Designing a minibinder against a plant syntaxin N-terminal domain

The target is a syntaxin N-terminal domain-containing protein from Magnoliopsida, a group of flowering plants.

Target sequence: MASPSDSWMREFNEASKLADDIGARIAERSSLPPSGPETQRHVSAIRRKITILGTRLDSLESLLAKLPTPLNIRGTLLCVGKE

Starting binder, a 94-residue helical miniprotein: SELESLAIFISGIREMLRLIAKIEKSVSPEEMRRYAREMVRVAEETYRKMARSGASRELAEERARDARKLLRIARRLSRMLDEQLREYERARRQ

This is the structural model for those sequences.
């Protein structure tokens, strides 16, 4: 399927998207009452997303243990070096 | 409050993830090293904040565990980056 580095990048992008989504949901909290059932549901949804993010961090850590070079800086270094 | 603690936690994670993306987009080894140092620093700071959180002990421990995962990732990436840059620099001298 995808290379190990591609798998890491995909999981990294998913983690980043989820983290951004969580941040947006927290920012939306300011339009909610300080407490109450609507606010509790909102916080509960955020907690669920953070649990999923923790799972994605586990995946990233596992992939790093298997990958020699998860970051794609080789292309950048080659471009600089070939001047 | 719980939501404030969550905001601090997610802010740290988002910043660390953005720094990783900046490393991949960097155009010089000096930039890569600066971003990598900042990446580790942000992960360390986030872990310290979560380990000292005044929320419930259960929430504090859960957030600290996730922040420690982030710190382990940051440190491993920093080591792998250093190895790649040293290989690059050695090859240039040859």

The site is largely helical, with hydrophobic target residues such as Trp8, Phe12, Ile50, Leu57 and Leu64, and charged ones such as Arg47, Asp58 and Glu61. The binder meets it mainly through its first and third helices. All structures and binding outcomes here come from computational prediction, not from measurement.

Each trial mutates the best binder so far, called the reference, and is compared with it. Mutated residues are always the binder's, and the partners they touch are the target's.

Problem 1. What does R14S+E24L do? Binder Arg14 touches Ala19 and forms a salt bridge with Asp20, while Glu24 lies against Met9 and Leu71.

Solution. The pair is predicted to improve binding and becomes the reference. Ser14 only grazes Ala19, and Leu24 settles against target Trp8. Binder Ala21 now reaches Phe12, and Ser26 makes a backbone hydrogen bond to Arg74. Removing a charge from hydrophobic surroundings plausibly outweighs the lost salt bridge, though this trial cannot separate the mutations.

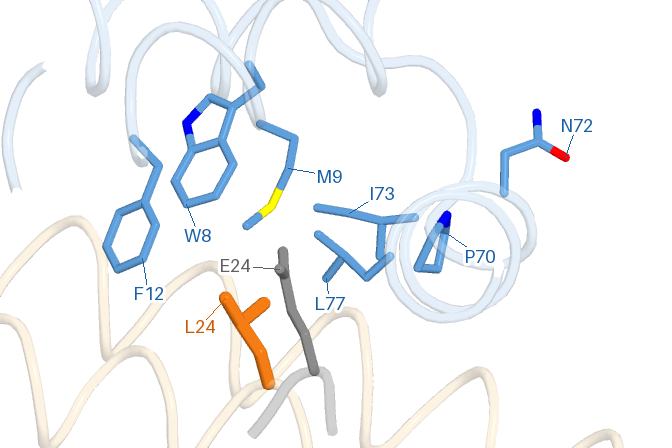
E24L near target Trp8, Met9 and Phe12, with the old side chain gray, the new one orange and target residues blue. Only one of the repeated predictions is pictured each time, with dashes for its possible hydrogen bonds; the discussion ignores those that don't recur across predictions.

Problem 2. How does L3Q+I20L+A21W+Q84Y fare? Binder Leu3 touches Arg29 and Val43, Ile20 and Ala21 meet Phe12, and Gln84 lies against Arg74 while hydrogen bonding to the Leu71 backbone.

Solution. The predicted effect is strongly negative, and the binder cannot be placed reliably. Tryptophan may crowd Phe12, and glutamine may cover Val43 poorly.

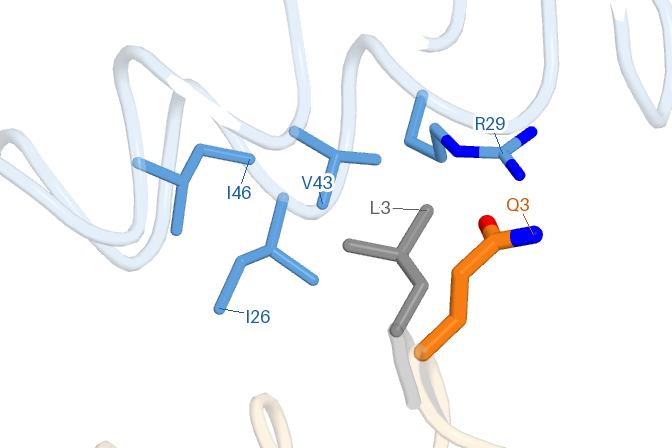
L3Q beside target Ile26, Arg29 and Val43.

Problem 3. What follows from I13M+L77E+E83L+Q84S? Binder Leu77 contacts Trp8 and Leu64, Ile13 grazes Leu53, Glu83 grazes Pro70, and Gln84 meets Leu71 and Arg74.

Solution. This set is predicted to be severely deleterious, leaving no trustworthy complex. Glu77 is a natural suspect, since burying a carboxylate between tryptophan and leucine is costly.

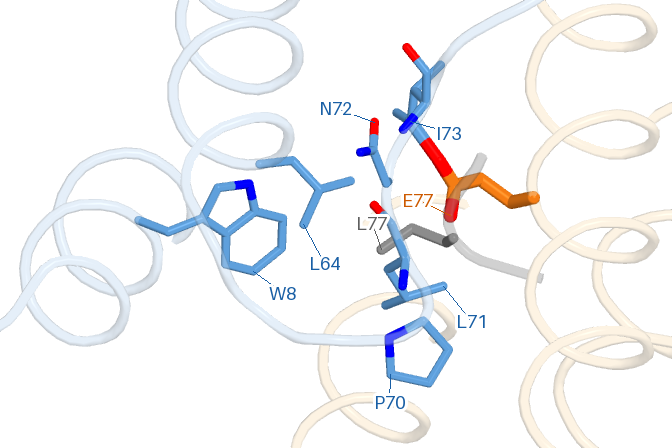
L77E near target Trp8, Leu64 and Leu71.

Problem 4. What about E2D+I10T+K69P+R76F? Binder Glu2 pairs with Arg47, Ile10 touches Ala19, Ile22 and Ile26, and Arg76 rests on Leu64 and Ala65. Lys69 lies along Leu57, pairs with Asp58 and hydrogen bonds to the Gly54 backbone.

Solution. Predicted binding is greatly impaired, and the arrangement becomes uncertain. Proline cannot make lysine's polar bonds and may distort the third helix, while threonine offers less hydrophobic surface than isoleucine.

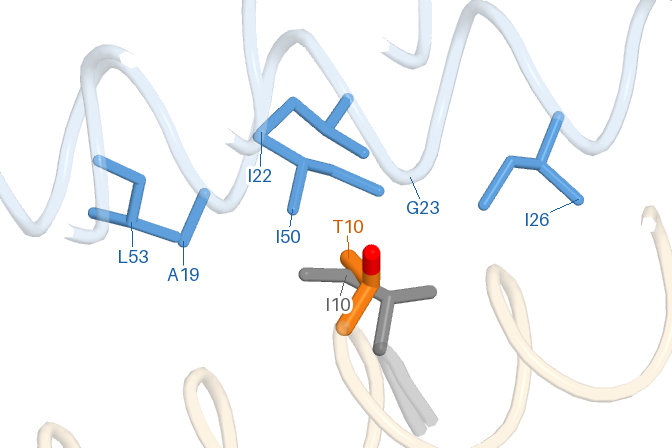
I10T among target Ala19, Ile22 and Ile26.

Problem 5. How does the binder take I20G+K25W+R72K+Q84V? Its Ile20 touches Phe12, Lys25 brushes Arg74, Arg72 forms a salt bridge with Glu61, and Gln84 meets Leu71 and Arg74.

Solution. The mutations are predicted to impair binding sharply, and no dependable placement emerges. Glycine may uncover Phe12 and loosen the first helix, and valine has no side-chain hydrogen bond to offer Leu71.

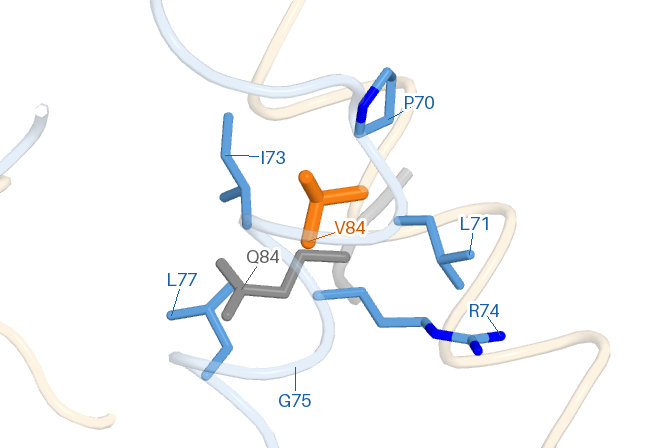
Q84V beside target Leu71 and Arg74.

Problem 6. What comes of L17S+I73W+R76V+Q84Y? Binder Leu17 touches Phe12, Ile73 meets Leu60 and Glu61, Arg76 covers Leu64 and Ala65, and Gln84 meets Leu71 and Arg74.

Solution. The predicted effect is negative and large, with the docking unresolved. Tryptophan may fit the space at 73 badly, and serine is probably too short to cover Phe12.

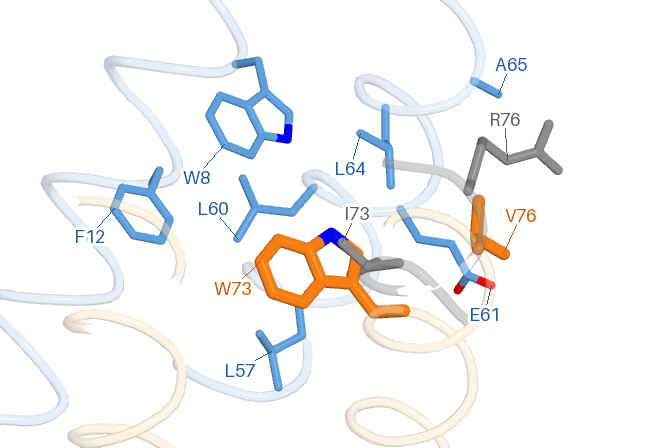
I73W+R76V facing target Leu60, Glu61, Leu64 and Ala65.

Problem 7. What does E4I+S14L+I73V+Q84A do? Binder Glu4 pairs with Arg29, Ser14 grazes Ala19, Ile73 meets Leu60 and Glu61, and Gln84 meets Leu71 and Arg74.

Solution. The combination is predicted to be highly deleterious and gives no credible binding geometry. It removes the polar groups at 4 and 84 and trims the side chain at 73, so several losses may add up.

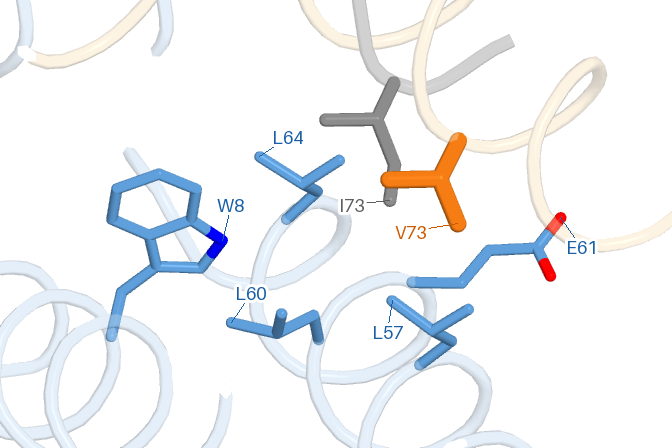
I73V near target Leu57, Leu60 and Glu61.

Problem 8. How does L24G+E87D fare? Binder Leu24 rests against Trp8, and Glu87 has no lasting partner.

Solution. These mutations are predicted to impair binding. Gly24 merely brushes target Leu77 and Leu78, and binder Ala21 loses Phe12. Asp87 still makes no stable contact, so the missing leucine is the likelier cause.

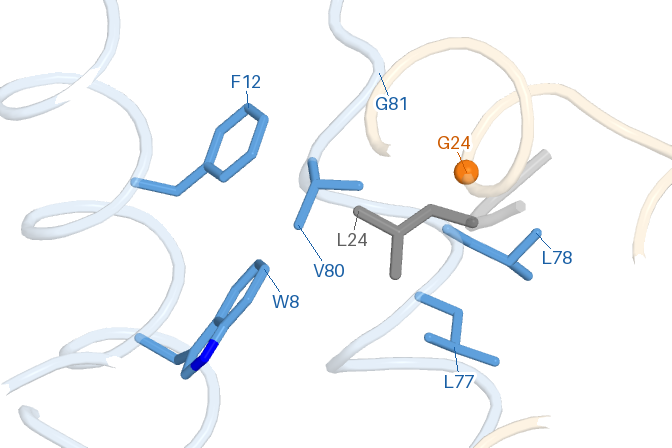
L24G near target Trp8, Phe12, Leu77 and Leu78.

Problem 9. What follows from I73F+L81K? Binder Ile73 meets Leu60 and Glu61, and Leu81 lies against Arg74.

Solution. The predicted effect is strongly negative. Phe73 keeps those partners and adds Trp8 and Leu64, but Lys81 finds none, and the hydrogen bonds from binder Ser26 and Lys69 disappear. The ring may wedge the helices apart, or lysine may be repelled by Arg74. Touching more residues does not guarantee a better fit.

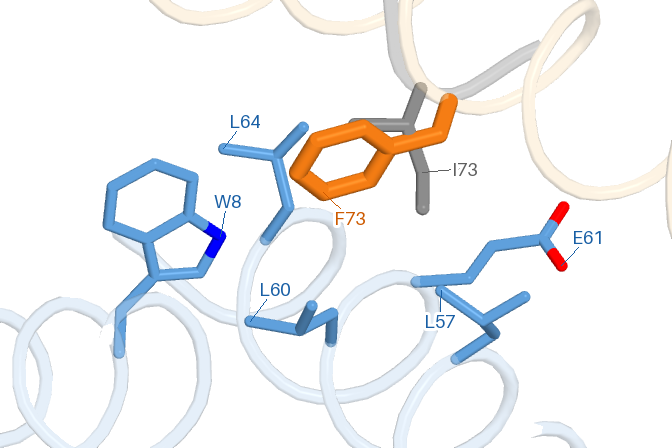
I73F among target Trp8, Leu60, Glu61 and Leu64.

Problem 10. What about I13W+L17N+K69N+L81D? Binder Ile13 grazes Leu53, Leu17 touches Phe12, Lys69 engages Gly54, Leu57 and Asp58, and Leu81 touches Arg74.

Solution. This set is predicted to impair binding severely, and the binder's position is in doubt. Asparagine cannot form a salt bridge from 69 and probably covers Phe12 poorly from 17.

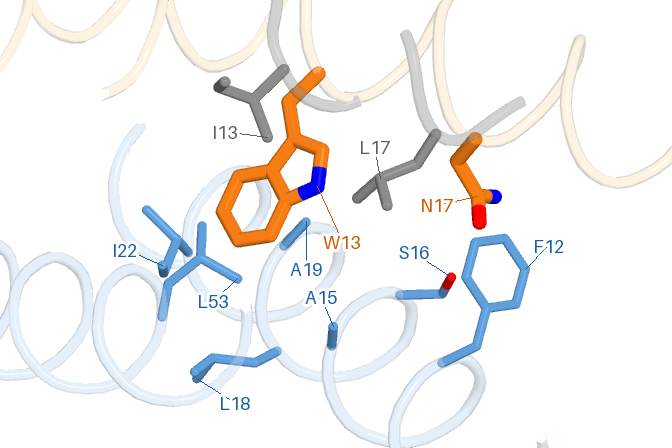
I13W+L17N overlaid on the reference pose, near target Phe12, Ala19 and Leu53.

Problem 11. What comes of L6F+S26D? Binder Leu6 touches Ile50, and Ser26, in a loop, makes its backbone hydrogen bond to Arg74.

Solution. The pair is predicted to be deleterious. Phe6 spreads across Ile46, Arg47 and Ile50, while Asp26 only skims target Leu77. Binder Leu77 loses Trp8, and Leu81 loses Arg74. Either mutation might unsettle that end of the interface.

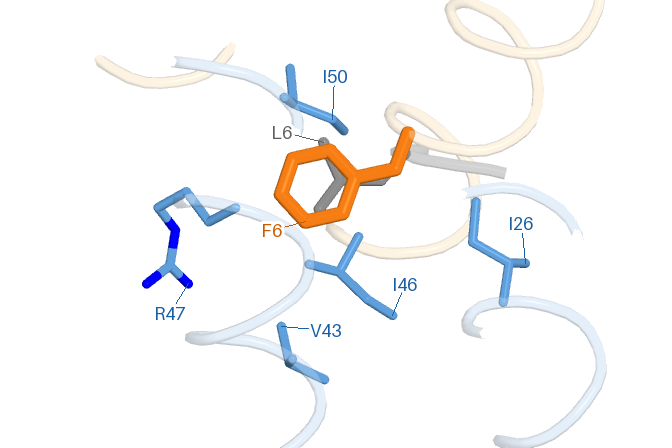
L6F beside target Ile46, Arg47 and Ile50.

Problem 12. What does E2Q+L17R do? Binder Glu2 pairs with Arg47, and Leu17 touches Phe12.

Solution. The change is predicted to be neutral, so the reference stays. Gln2 has no steady partner, but Arg17 keeps Phe12, adds Ser16 and forms a salt bridge with Asp20. The binder shifts, moving its Phe9 from Ile50 to Leu53 and Leu57. Arginine's long stem may stand in for leucine while its new salt bridge offsets the lost one.

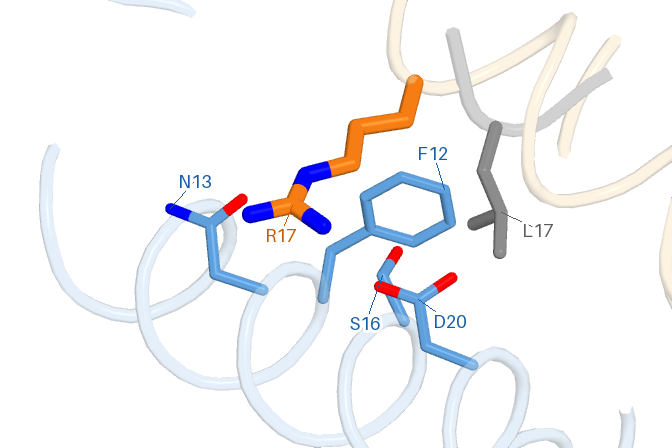
L17R near target Phe12, Ser16 and Asp20, with the old binder overlaid on the new pose.

Problem 13. How does L3K+E4R+A7G+I13R fare? Binder Leu3 touches Arg29 and Val43, Glu4 pairs with Arg29, Ala7 brushes Ile26 and Arg29, and Ile13 grazes Leu53.

Solution. The predicted effect is heavily negative, with no convincing complex. Positive charges at 3 and 4 probably repel target Arg29, and Arg13 would face hydrophobic surroundings.

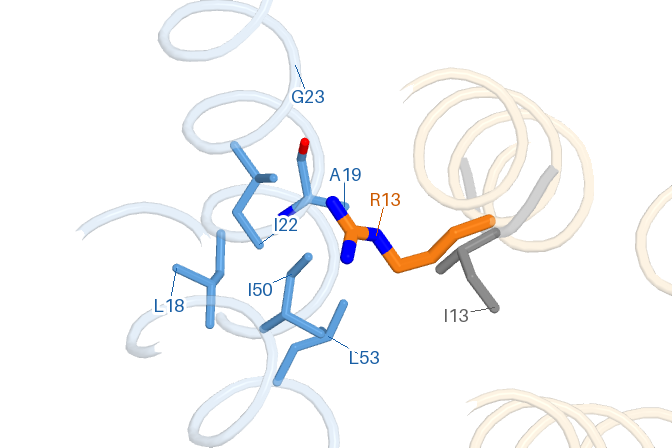
I13R overlaid on the reference pose, near target Ile22, Ile50 and Leu53.

Problem 14. What follows from E2A+L24E+M80I+E83Q? Binder Glu2 pairs with Arg47, Leu24 rests against Trp8, Met80 touches Leu64 and Pro70, and Glu83 grazes Pro70.

Solution. Together they are predicted to be strongly deleterious. Ala2 and Gln83 lack stable partners, Ile80 keeps only Pro70, and Glu24 trades Trp8 for Met9. Binder Ala21 again loses Phe12. This fits a preference for leucine at 24, although the other losses may contribute.

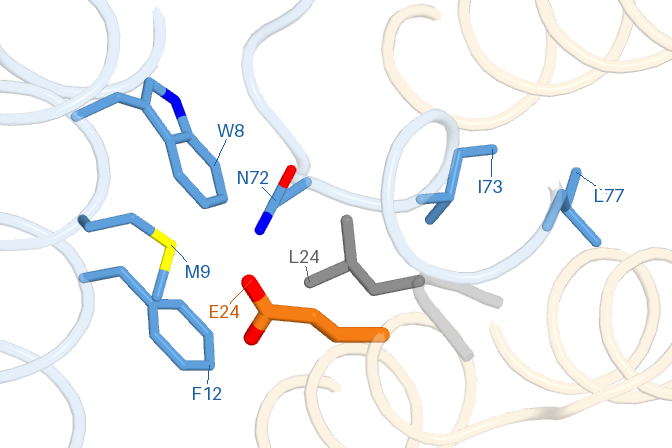
L24E near target Trp8, Met9 and Phe12.

Problem 15. What about E2D+L17Y? Binder Glu2 pairs with Arg47, and Leu17 touches Phe12.

Solution. The pair is predicted to impair binding greatly, and no placement is reliable. Since glutamine at 2 is tolerated alongside Arg17, suspicion falls on the bulky, rigid tyrosine, but the shorter aspartate is not cleared.

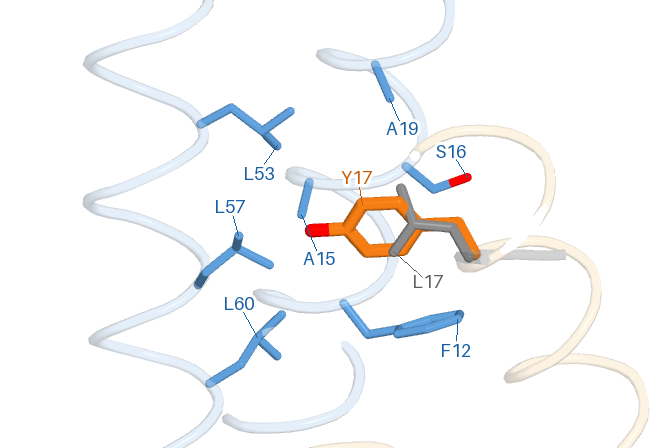
L17Y near target Phe12, Ala15, Ser16 and Ala19.

Problem 16. What comes of M32R+A36L+R63F+Q84K? Binder Met32 and Ala36, in the second helix, have no lasting target partners. Arg63 touches Ile50, and Gln84 meets Leu71 and Arg74.

Solution. The set is predicted to be beneficial and becomes the reference. Lys84 lies against Leu71 and Arg74 without glutamine's hydrogen bond, while Arg32, Leu36 and Phe63 make no steady target contact. Binder Leu6 moves from Ile50 to Ile46 and Arg47, Asp66 gains Leu57, and Ser26 loses its hydrogen bond. The contacts do not clearly explain the gain, which may partly reflect changes within the binder.

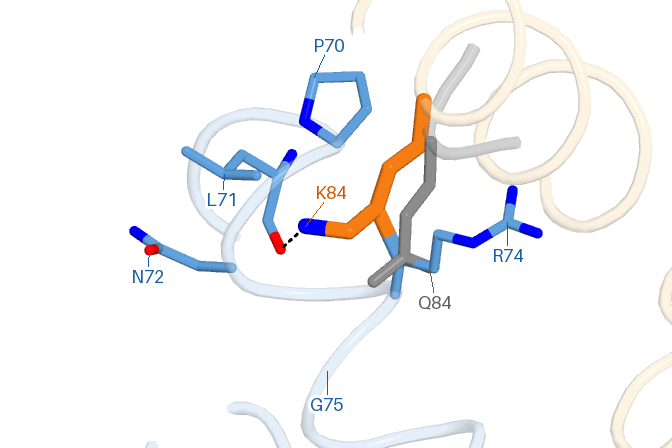
Q84K beside target Pro70, Leu71 and Arg74.

Problem 17. What does F9Y+L81V do? Binder Phe9 touches Ile50, and Leu81 now just brushes target Leu77.

Solution. The predicted effect is neutral, and the reference is retained. Tyr9 keeps Ile50, Val81 has no steady partner, and binder Ile73 loses Leu64. Keeping the ring at 9 and trimming a marginal contact at 81 probably changes little.

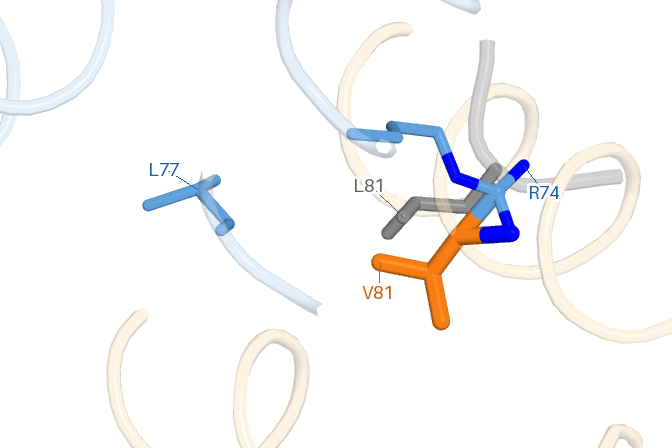
L81V near target Arg74 and Leu77.

The best design overall comes from trial 16 and carries R14S+E24L+M32R+A36L+R63F+Q84K. It is predicted to bind far better than the starting design, with a confidently modelled interface.

Final sequence: SELESLAIFISGISEMLRLIAKILKSVSPEERRRYLREMVRVAEETYRKMARSGASRELAEEFARDARKLLRIARRLSRMLDEKLREYERARRQ

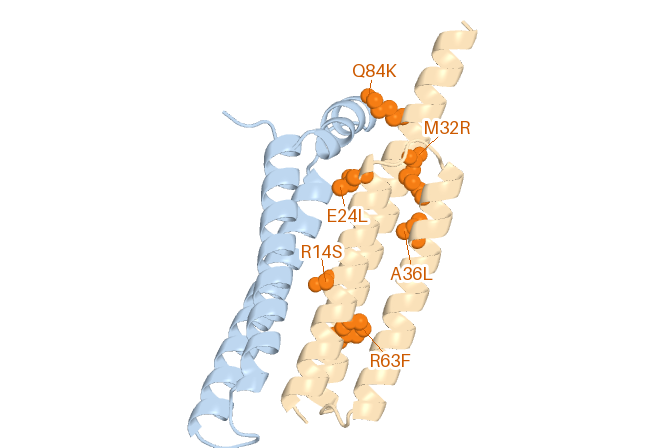
The final complex, with the target pale blue, the binder pale orange and side chains that differ from the start as orange spheres.

What does this target want? The predictions favor hydrophobic cover for its Trp8, Phe12 and Leu64, supplied by binder Leu17, Ile20, Ala21, Leu24, Ile73, Leu77 and Met80. Leucine at 24 has the most consistent support. Isoleucine looks safest at 73, where every variant with a larger or smaller residue fares much worse, always with other mutations present. Farther along, binder Leu3, Leu6, Phe9 and Ile10 supply nonpolar contacts to target Val43, Ile46, Ile50 and Ile22.

The favored design also matches charges, pairing binder Lys69 with Asp58, Arg72 with Glu61 and Glu2 with Arg47. Position 84 appears to suit a long side chain with a polar tip, lysine or glutamine, beside target Leu71 and Arg74. Arginine at 17, tyrosine at 9 and valine at 81 are tolerated in the combinations tried.

The predictions argue against acidic residues facing target Trp8, added positive charge near its Arg29, glycine or proline in the contacting helices, and large rings at binder positions 17, 21 and 73. Because no mutation is tested alone, each of these preferences remains an inference.